# Mutations in a minibinder designed against a bacterial phosphohydrolase

Target, a bacterial phosphohydrolase: MHSTRPEDCWVQTYTGRKFYPLAPRVEDIHIEDIAHALSNLCRYGGHSRSFYSVAQHSVYVACEAPPQHALWGLLHDAAEAYVMDLPRPLKKAVAGYADAEARVMDAVCERFGMDPAMPEAVHRVDMAVMADEMATVMHPVHPDVHLPEPLGIAIQPMPAPAAKDKFMRVYRQITEGRAR

Starting binder: MDDDLERIFLKLLIFDDPDDEEYAEFVRYFVRSRYSWEEIKKMSNAELREFLKKEFDEFLKRRRRR

Folding the sequences together gives this model.
Amino acid sequence: MHSTRPEDCWVQTYTGRKFYPLAPRVEDIHIEDIAHALSNLCRYGGHSRSFYSVAQHSVYVACEAPPQHALWGLLHDAAEAYVMDLPRPLKKAVAGYADAEARVMDAVCERFGMDPAMPEAVHRVDMAVMADEMATVMHPVHPDVHLPEPLGIAIQPMPAPAAKDKFMRVYRQITEGRAR
Amino acid sequence: MDDDLERIFLKLLIFDDPDDEEYAEFVRYFVRSRYSWEEIKKMSNAELREFLKKEFDEFLKRRRRR
């Protein structure tokens, strides 16, 4: 589709709202949209041997991170709910994509009260969860792939509705438990 | 809820798929228990997962036998 007016640069989210990927507004970001979208998005571009969602991955990162960073762990891939993910070589080659993704993630961080700088502990856990995932849901790891020590999580891939429910339960545990 | 309790409750959500009622009952049971919090704080994530799995399974066995 050719270039359109700014008022036409939106996509409809799961909850029926407008979202502007090139100019995200904080008030348009909702946890229900994130949970739904991430639960229907495949990790590894769909190359896992069975369905394995970004939402299920996010649950593991949240639950393995230090508790003070659990929300960051849960939402570290939240921008993918709005702009999806590209293979890293392609992401580096497509002009403007990294900037758009960063602006969406900045809006997510503002919406949920998170520092936009990813905590190192979240990064370390994310990489370690990937090691557990690749041992479980992928064809045997290519010899050129180097992964950190896995955490030992017994991963059982779950369908999208279950992953969404688990994601929301973790979110409520983090946010409602602190409010009491 | 302090960070030690939060760590425990988040770990429970990883490995089991309990219904909301069973989860809520275990949380109430665990909060009332007199576990050694200093020992729990020192556990690695792997040790804590194993400890919590055992405790939750025993809790469910007792609950279902009633």

All structures were modelled, and their binding effects were predicted rather than measured.

## 1. Glu6Leu + Asp19Thr

Binder Glu6, in helix 1, lay against target Pro67 and hydrogen-bonded to Gln173, while loop residue Asp19 had no stable contact. The predicted result was a large improvement over the starting binder, and this variant became the reference.

Leu6 packed against target Pro67, Gln173, Ile174 and Arg178, whereas Thr19 only grazed Arg169. Leucine probably suited this largely nonpolar patch better than a carboxylate, although neither mutation was tested alone.

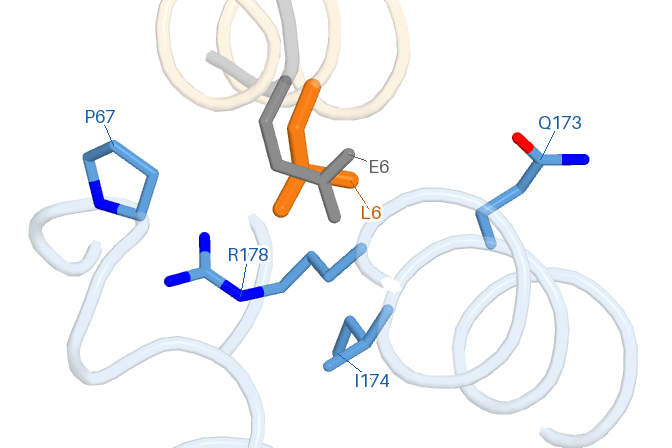
Glu6Leu near target Pro67, Gln173, Ile174 and Arg178, with the old side chain gray, the new one orange and target residues blue. The close-ups each come from a single predicted structure, whose polar contacts are dashed; the text goes by what most predictions agree on, which may be fewer bonds.

## 2. Asp2Tyr + Arg49Pro

Binder Asp2 made no lasting contact. Arg49, in helix 4, formed a salt bridge with target Glu64 and a hydrogen bond to the Leu151 backbone. The modelled consequence for complex formation was a loss, and the reference was retained.

Tyr2 merely brushed target Arg180, and Pro49 lost both of arginine's interactions. Proline lacks a charge and a backbone NH, so it may also have disturbed the helix.

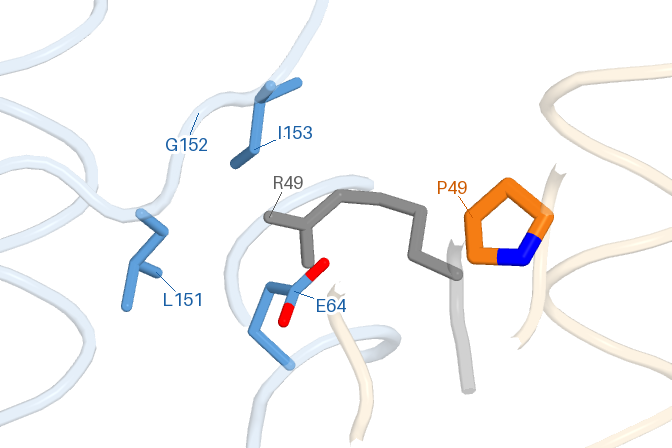
Arg49Pro beside target Glu64, Leu151, Gly152 and Ile153.

## 3. Phe9Tyr + Phe15Tyr

In binder helix 1, Phe9 rested on target Gln173 and Phe15 had no consistent contact. The pair was predicted to help binding and was carried forward.

Tyr9 stayed on Gln173, while Tyr15 packed against target Tyr60, Cys63 and Ile153 and hydrogen-bonded to Glu64. Binder Lys11 lost its salt bridge to that glutamate. Tyr15 was the likelier contributor, offering a ring to the nonpolar surface and a hydroxyl to the adjacent acid.

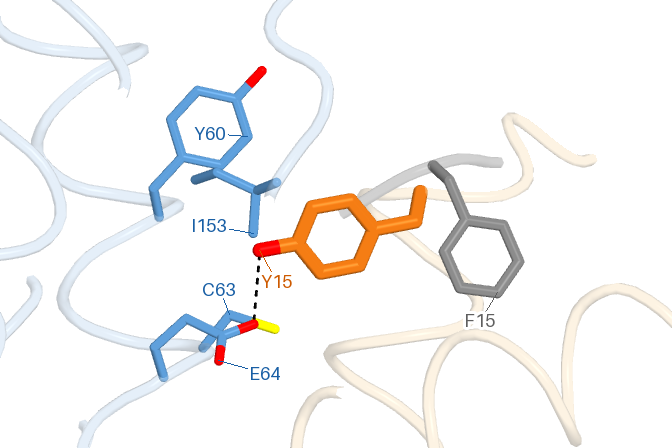
Phe15Tyr with target Tyr60, Cys63, Glu64 and Ile153.

## 4. Leu10Gly + Lys11Val

Binder Leu10 packed against target Cys63, Val170 and Gln173. Lys11 lay on Cys63 and hydrogen-bonded to its backbone. Carrying these mutations, the binder was severely impaired in predicted binding relative to the reference.

Gly10 scarcely reached Cys63, Val11 made no stable contact, and the pose shifted. Glycine probably left a cavity and made helix 1 less stable.

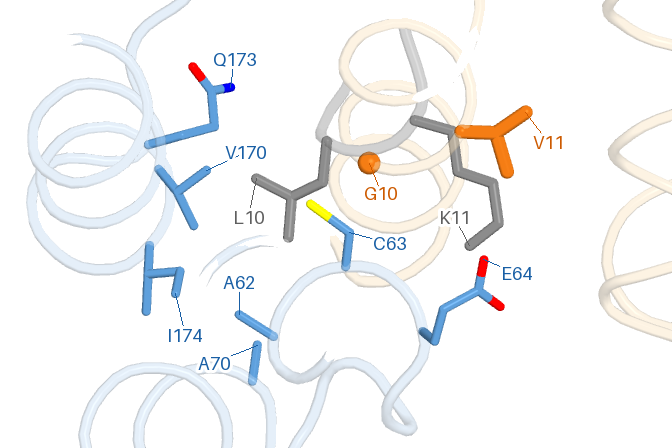
Leu10Gly + Lys11Val near target Cys63, Glu64, Val170 and Gln173.

## 5. Leu10Phe + Asp20Phe

Binder Leu10 sat against target Cys63, Val170 and Gln173, and Asp20, in helix 2, formed a salt bridge with Arg169. The prediction was a major setback, so neither mutation was kept.

Phe10 contacted target Cys63, Val170 and Ile174, while binder Leu6 lost Ile174 and Phe20 lost Arg169. Crowding by the ring at position 10, the missing charge pair, or both could have been responsible.

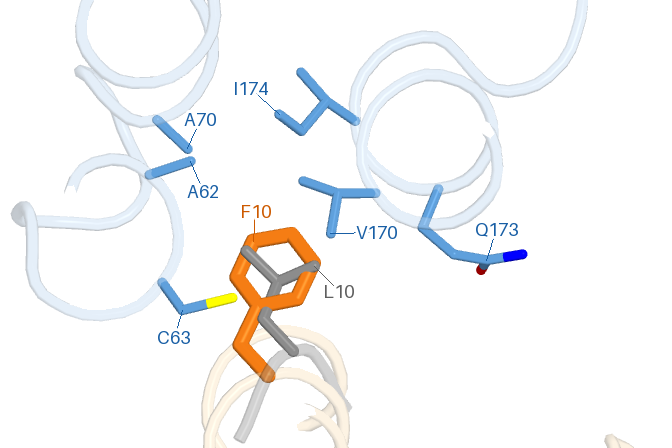
Leu10Phe among target Cys63, Ala70, Val170, Gln173 and Ile174.

## 6. Tyr9Phe + Lys11Arg + Ile14Gly + Tyr15Phe

Binder Tyr9 touched target Gln173, and Lys11 touched Cys63. Ile14 packed against Val59, Tyr60, Cys63 and Val170, next to Tyr15 and its hydrogen bond to Glu64. The computed effect on complex formation was a large loss, and the variant was dropped.

No reliable pose emerged. Removing the Ile14 side chain and the Tyr15 hydroxyl plausibly undermined neighboring anchors, but the individual effects could not be separated.

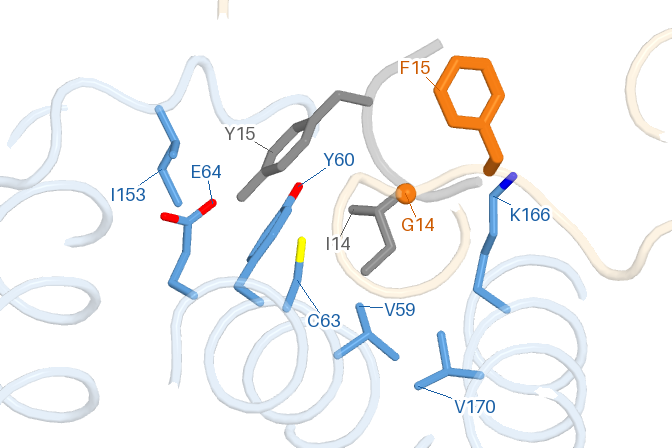
Ile14Gly + Tyr15Phe, superimposed on the earlier design's pose, near target Val59, Tyr60, Cys63, Glu64 and Val170.

## 7. Lys11Thr

Binder Lys11 packed on target Cys63 and donated a hydrogen bond to its backbone. The mutation was predicted to be binding-neutral, and the reference stood.

Thr11 only skimmed Cys63, and binder Pro18 gained a backbone hydrogen bond to target Arg169. The lysine's contacts apparently contributed little, or their loss was offset.

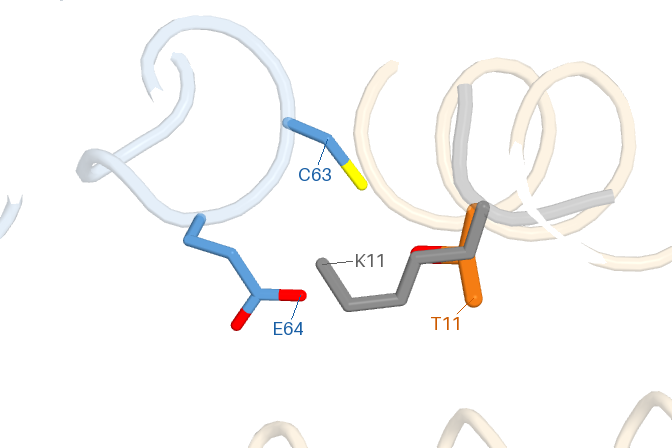
Lys11Thr beside target Cys63 and Glu64.

## 8. Met1Leu + Asp3Glu + Lys11Ile + Asn45Gln

Binder Met1 contacted target Gly177, Asp3 touched Pro67 and paired with Arg178, and Lys11 engaged Cys63. Asn45, in helix 4, hydrogen-bonded to both the side chain and the backbone of Glu64. With these mutations, modelled binding was weaker than that of the reference, which remained in place.

Leu1 disengaged, Glu3 kept only Pro67, and Ile11 hardly met Cys63. Gln45 still lay on Glu64 but hydrogen-bonded to the Cys63 backbone instead. The longer amide may have fitted Glu64 less well, though it was not tested separately.

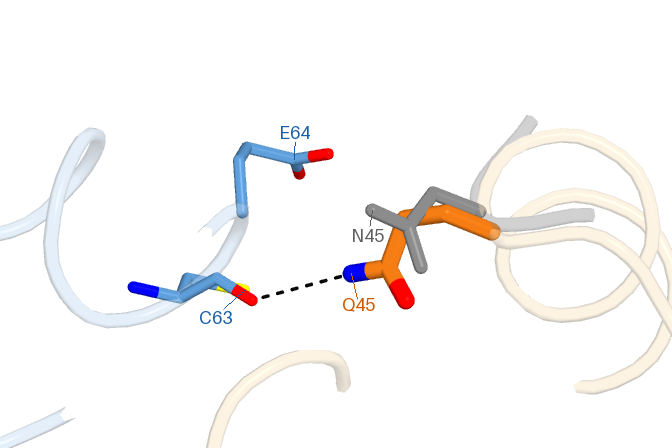
Asn45Gln next to target Cys63 and Glu64.

## 9. Asp3Glu + Tyr23Leu + Tyr35His + Lys41Ala

Binder Asp3 contacted target Pro67 and Arg178, and Tyr23, in helix 2, hydrogen-bonded to Gln173. Tyr35 and Lys41 had no persistent target contact. The predicted outcome was a neutral change, and the variant was not adopted.

Glu3 retained Pro67 without the salt bridge, and the other new residues made no stable contact. The polar links from positions 3 and 23 therefore seemed dispensable.

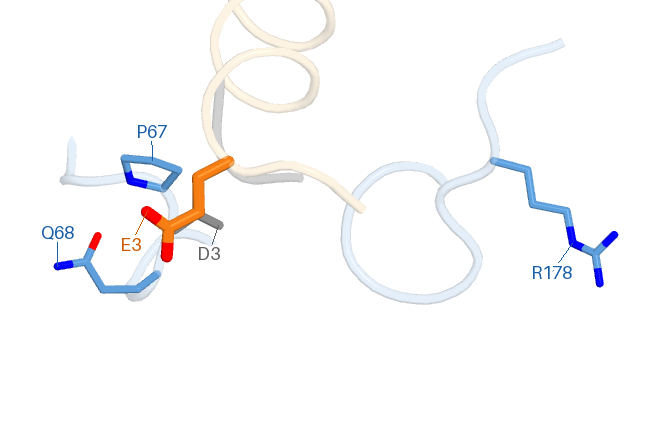
Asp3Glu near target Pro67, Gln68 and Arg178.

## 10. Pro18Trp

Binder Pro18, in the loop after helix 1, lightly touched target Arg169. The predicted consequence for complex formation was a large loss, so proline was kept.

Trp18 made a backbone hydrogen bond to Arg169, but binder Ile14 lost its packing on target Val59 and Val170. Proline's rigidity may have shaped the loop in a way that kept helix 1 seated.

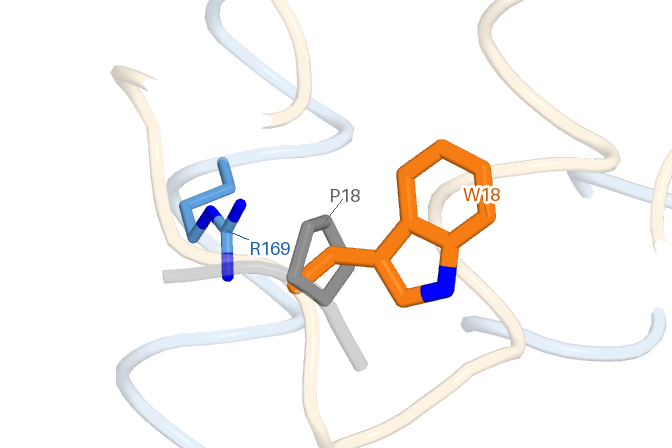
Pro18Trp beside target Arg169.

## 11. Met1Leu + Asp3Glu + Lys11Thr + Leu13Ile

Binder Met1 contacted target Gly177, Asp3 met Pro67 and Arg178, and Lys11 met Cys63. Leu13 packed on Arg169 and Val170, with a backbone hydrogen bond to Lys166. The set was computed to be binding-neutral and was not carried forward.

Leu1 lost contact, Glu3 lay on target Pro67 and Gln68, and Thr11 grazed Cys63. Ile13 exchanged Val170 for Gln173, suggesting that either aliphatic isomer could serve. This tolerance at positions 1, 3 and 11 also pointed toward Asn45Gln, or possibly Lys11Ile, as the liability in variant 8.

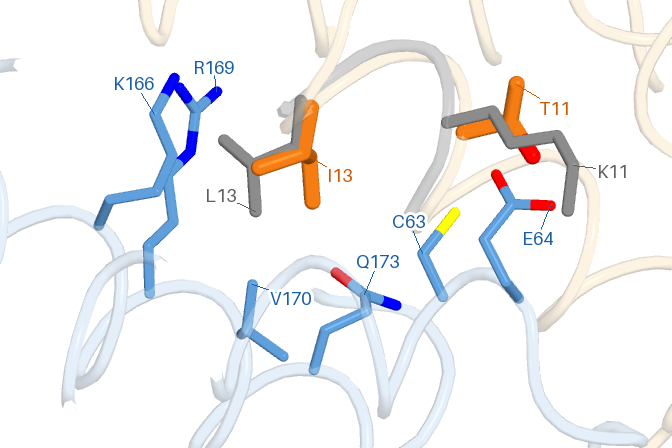
Leu13Ile + Lys11Thr with target Cys63, Lys166, Arg169, Val170 and Gln173.

## 12. Met1Glu + Tyr15Trp + Asp20Ile + Tyr23Asp

Binder Met1 touched target Gly177, and Tyr15 engaged Tyr60, Cys63, Glu64 and Ile153. Asp20 paired with Arg169, and Tyr23 hydrogen-bonded to Gln173. Carrying these mutations, the binder was greatly impaired in predicted binding, and the reference was unchanged.

The complex could not be modelled with confidence. Other mutations at positions 1 and 23 had been tolerated, which cast suspicion on the bulkier ring at 15 and the lost charge at 20.

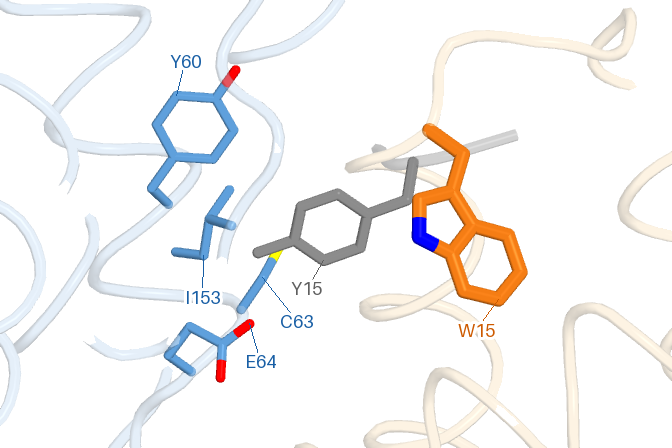
Tyr15Trp near target Tyr60, Cys63, Glu64 and Ile153.

## 13. Ile14Val

Binder Ile14 packed against target Val59, Tyr60, Cys63 and Val170. The prediction was an improvement, and this variant became the reference.

Val14 gave up Val170, kept the other contacts and gained a backbone hydrogen bond to target Lys166. A branched side chain shorter by one carbon may have let the end of helix 1 settle closer while still covering the nonpolar patch.

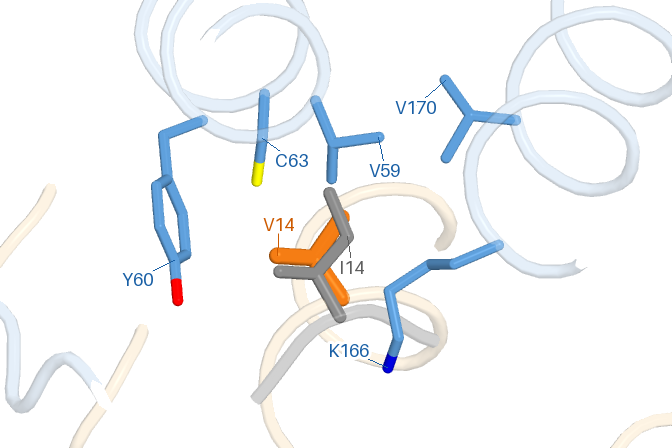
Ile14Val among target Val59, Tyr60, Cys63, Lys166 and Val170.

## 14. Met1Leu + Asp3Lys

Binder Met1 touched target Gln173 and Gly177, and Asp3 lay on Pro67 and formed a salt bridge with Arg178. The models indicated essentially no difference in complex formation, so the reference was retained.

Leu1 made no lasting contact, and Lys3 rested on target Pro67 and Gln68. Tolerance of a charge reversal suggested that this peripheral salt bridge mattered little.

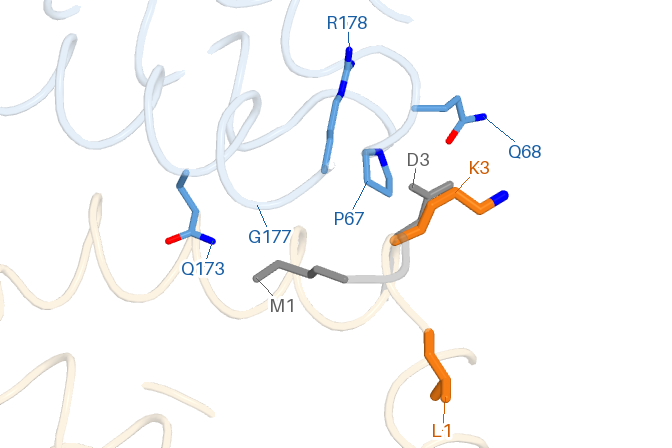
Asp3Lys + Met1Leu near target Pro67, Gln68, Gln173, Gly177 and Arg178.

## 15. Lys11Thr + Leu13Ile + Tyr23Leu + Arg28Asp

Binder Lys11 engaged target Cys63, Leu13 contacted Lys166, Arg169 and Gln173, and Tyr23 hydrogen-bonded to Gln173. Arg28, in helix 2, had no stable contact. Together the mutations were predicted to help binding, and all were carried forward.

Ile13 kept target Arg169 and Gln173, Thr11 and Leu23 made only glancing contacts, and Asp28 made no steady one. Binder Thr19 gained a backbone hydrogen bond to Arg169. The first three mutations had appeared in neutral variants, and the contacts did not clearly explain the gain.

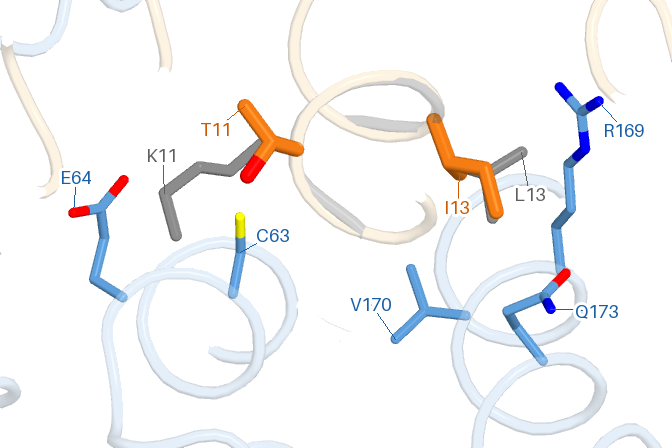
Leu13Ile + Lys11Thr near target Cys63, Arg169, Val170 and Gln173.

## 16. Met1Gln + Leu10Trp

Binder Met1 rested on target Gly177, and Leu10 packed against Cys63, Val170, Gln173 and Ile174. With this pair, predicted binding fell far below that of the reference, and the variant was discarded.

Gln1 lost contact. Trp10 left Cys63 and Val170 for Pro67 and Ala70, and binder Leu6 lost target Gln173 and Ile174. The indole was probably too large for the site and displaced its neighbor.

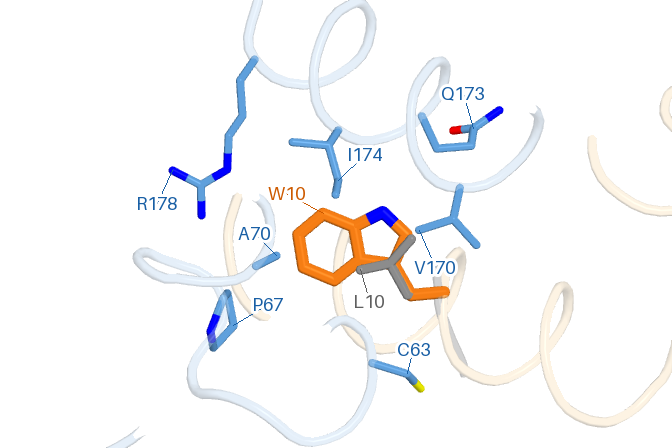
Leu10Trp among target Cys63, Pro67, Ala70, Val170, Gln173 and Ile174.

## Final design and preferences of the target

Variant 15 was the best overall, with a confidently modelled interface and far better predicted binding than the starting binder.

Final binder: MDDDLLRIYLTLIVYDDPTDEELAEFVDYFVRSRYSWEEIKKMSNAELREFLKKEFDEFLKRRRRR

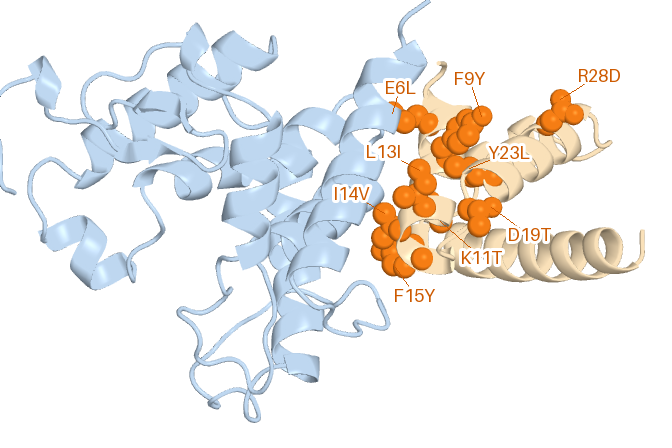
The final complex, with the target pale blue, the binder pale orange and side chains that differ from the start as orange spheres.

The predictions favored a helix 1 carrying medium-sized aliphatic side chains: Leu6 against target Pro67 and Ile174, Leu10 between Cys63 and Val170, leucine or isoleucine at 13 against Arg169, and Val14 against Val59 and Tyr60. At binder position 15 they favored tyrosine, which combined ring packing with a hydrogen bond to target Glu64.

Around this core, they favored keeping binder Pro18 in the loop, Asp20 opposite target Arg169, and Asn45 and Arg49 opposite target Glu64, although the evidence for the last three came from combined mutations. Binder positions 1, 3, 11 and 23 tolerated some substitution.

The features to avoid, as seen in the variants with the poorest predicted binding, were glycine at binder position 10 or 14, aromatic bulk at 10 or 18, replacement of Tyr15, and loss of the acid at 20. Of these, only Pro18Trp was tested alone.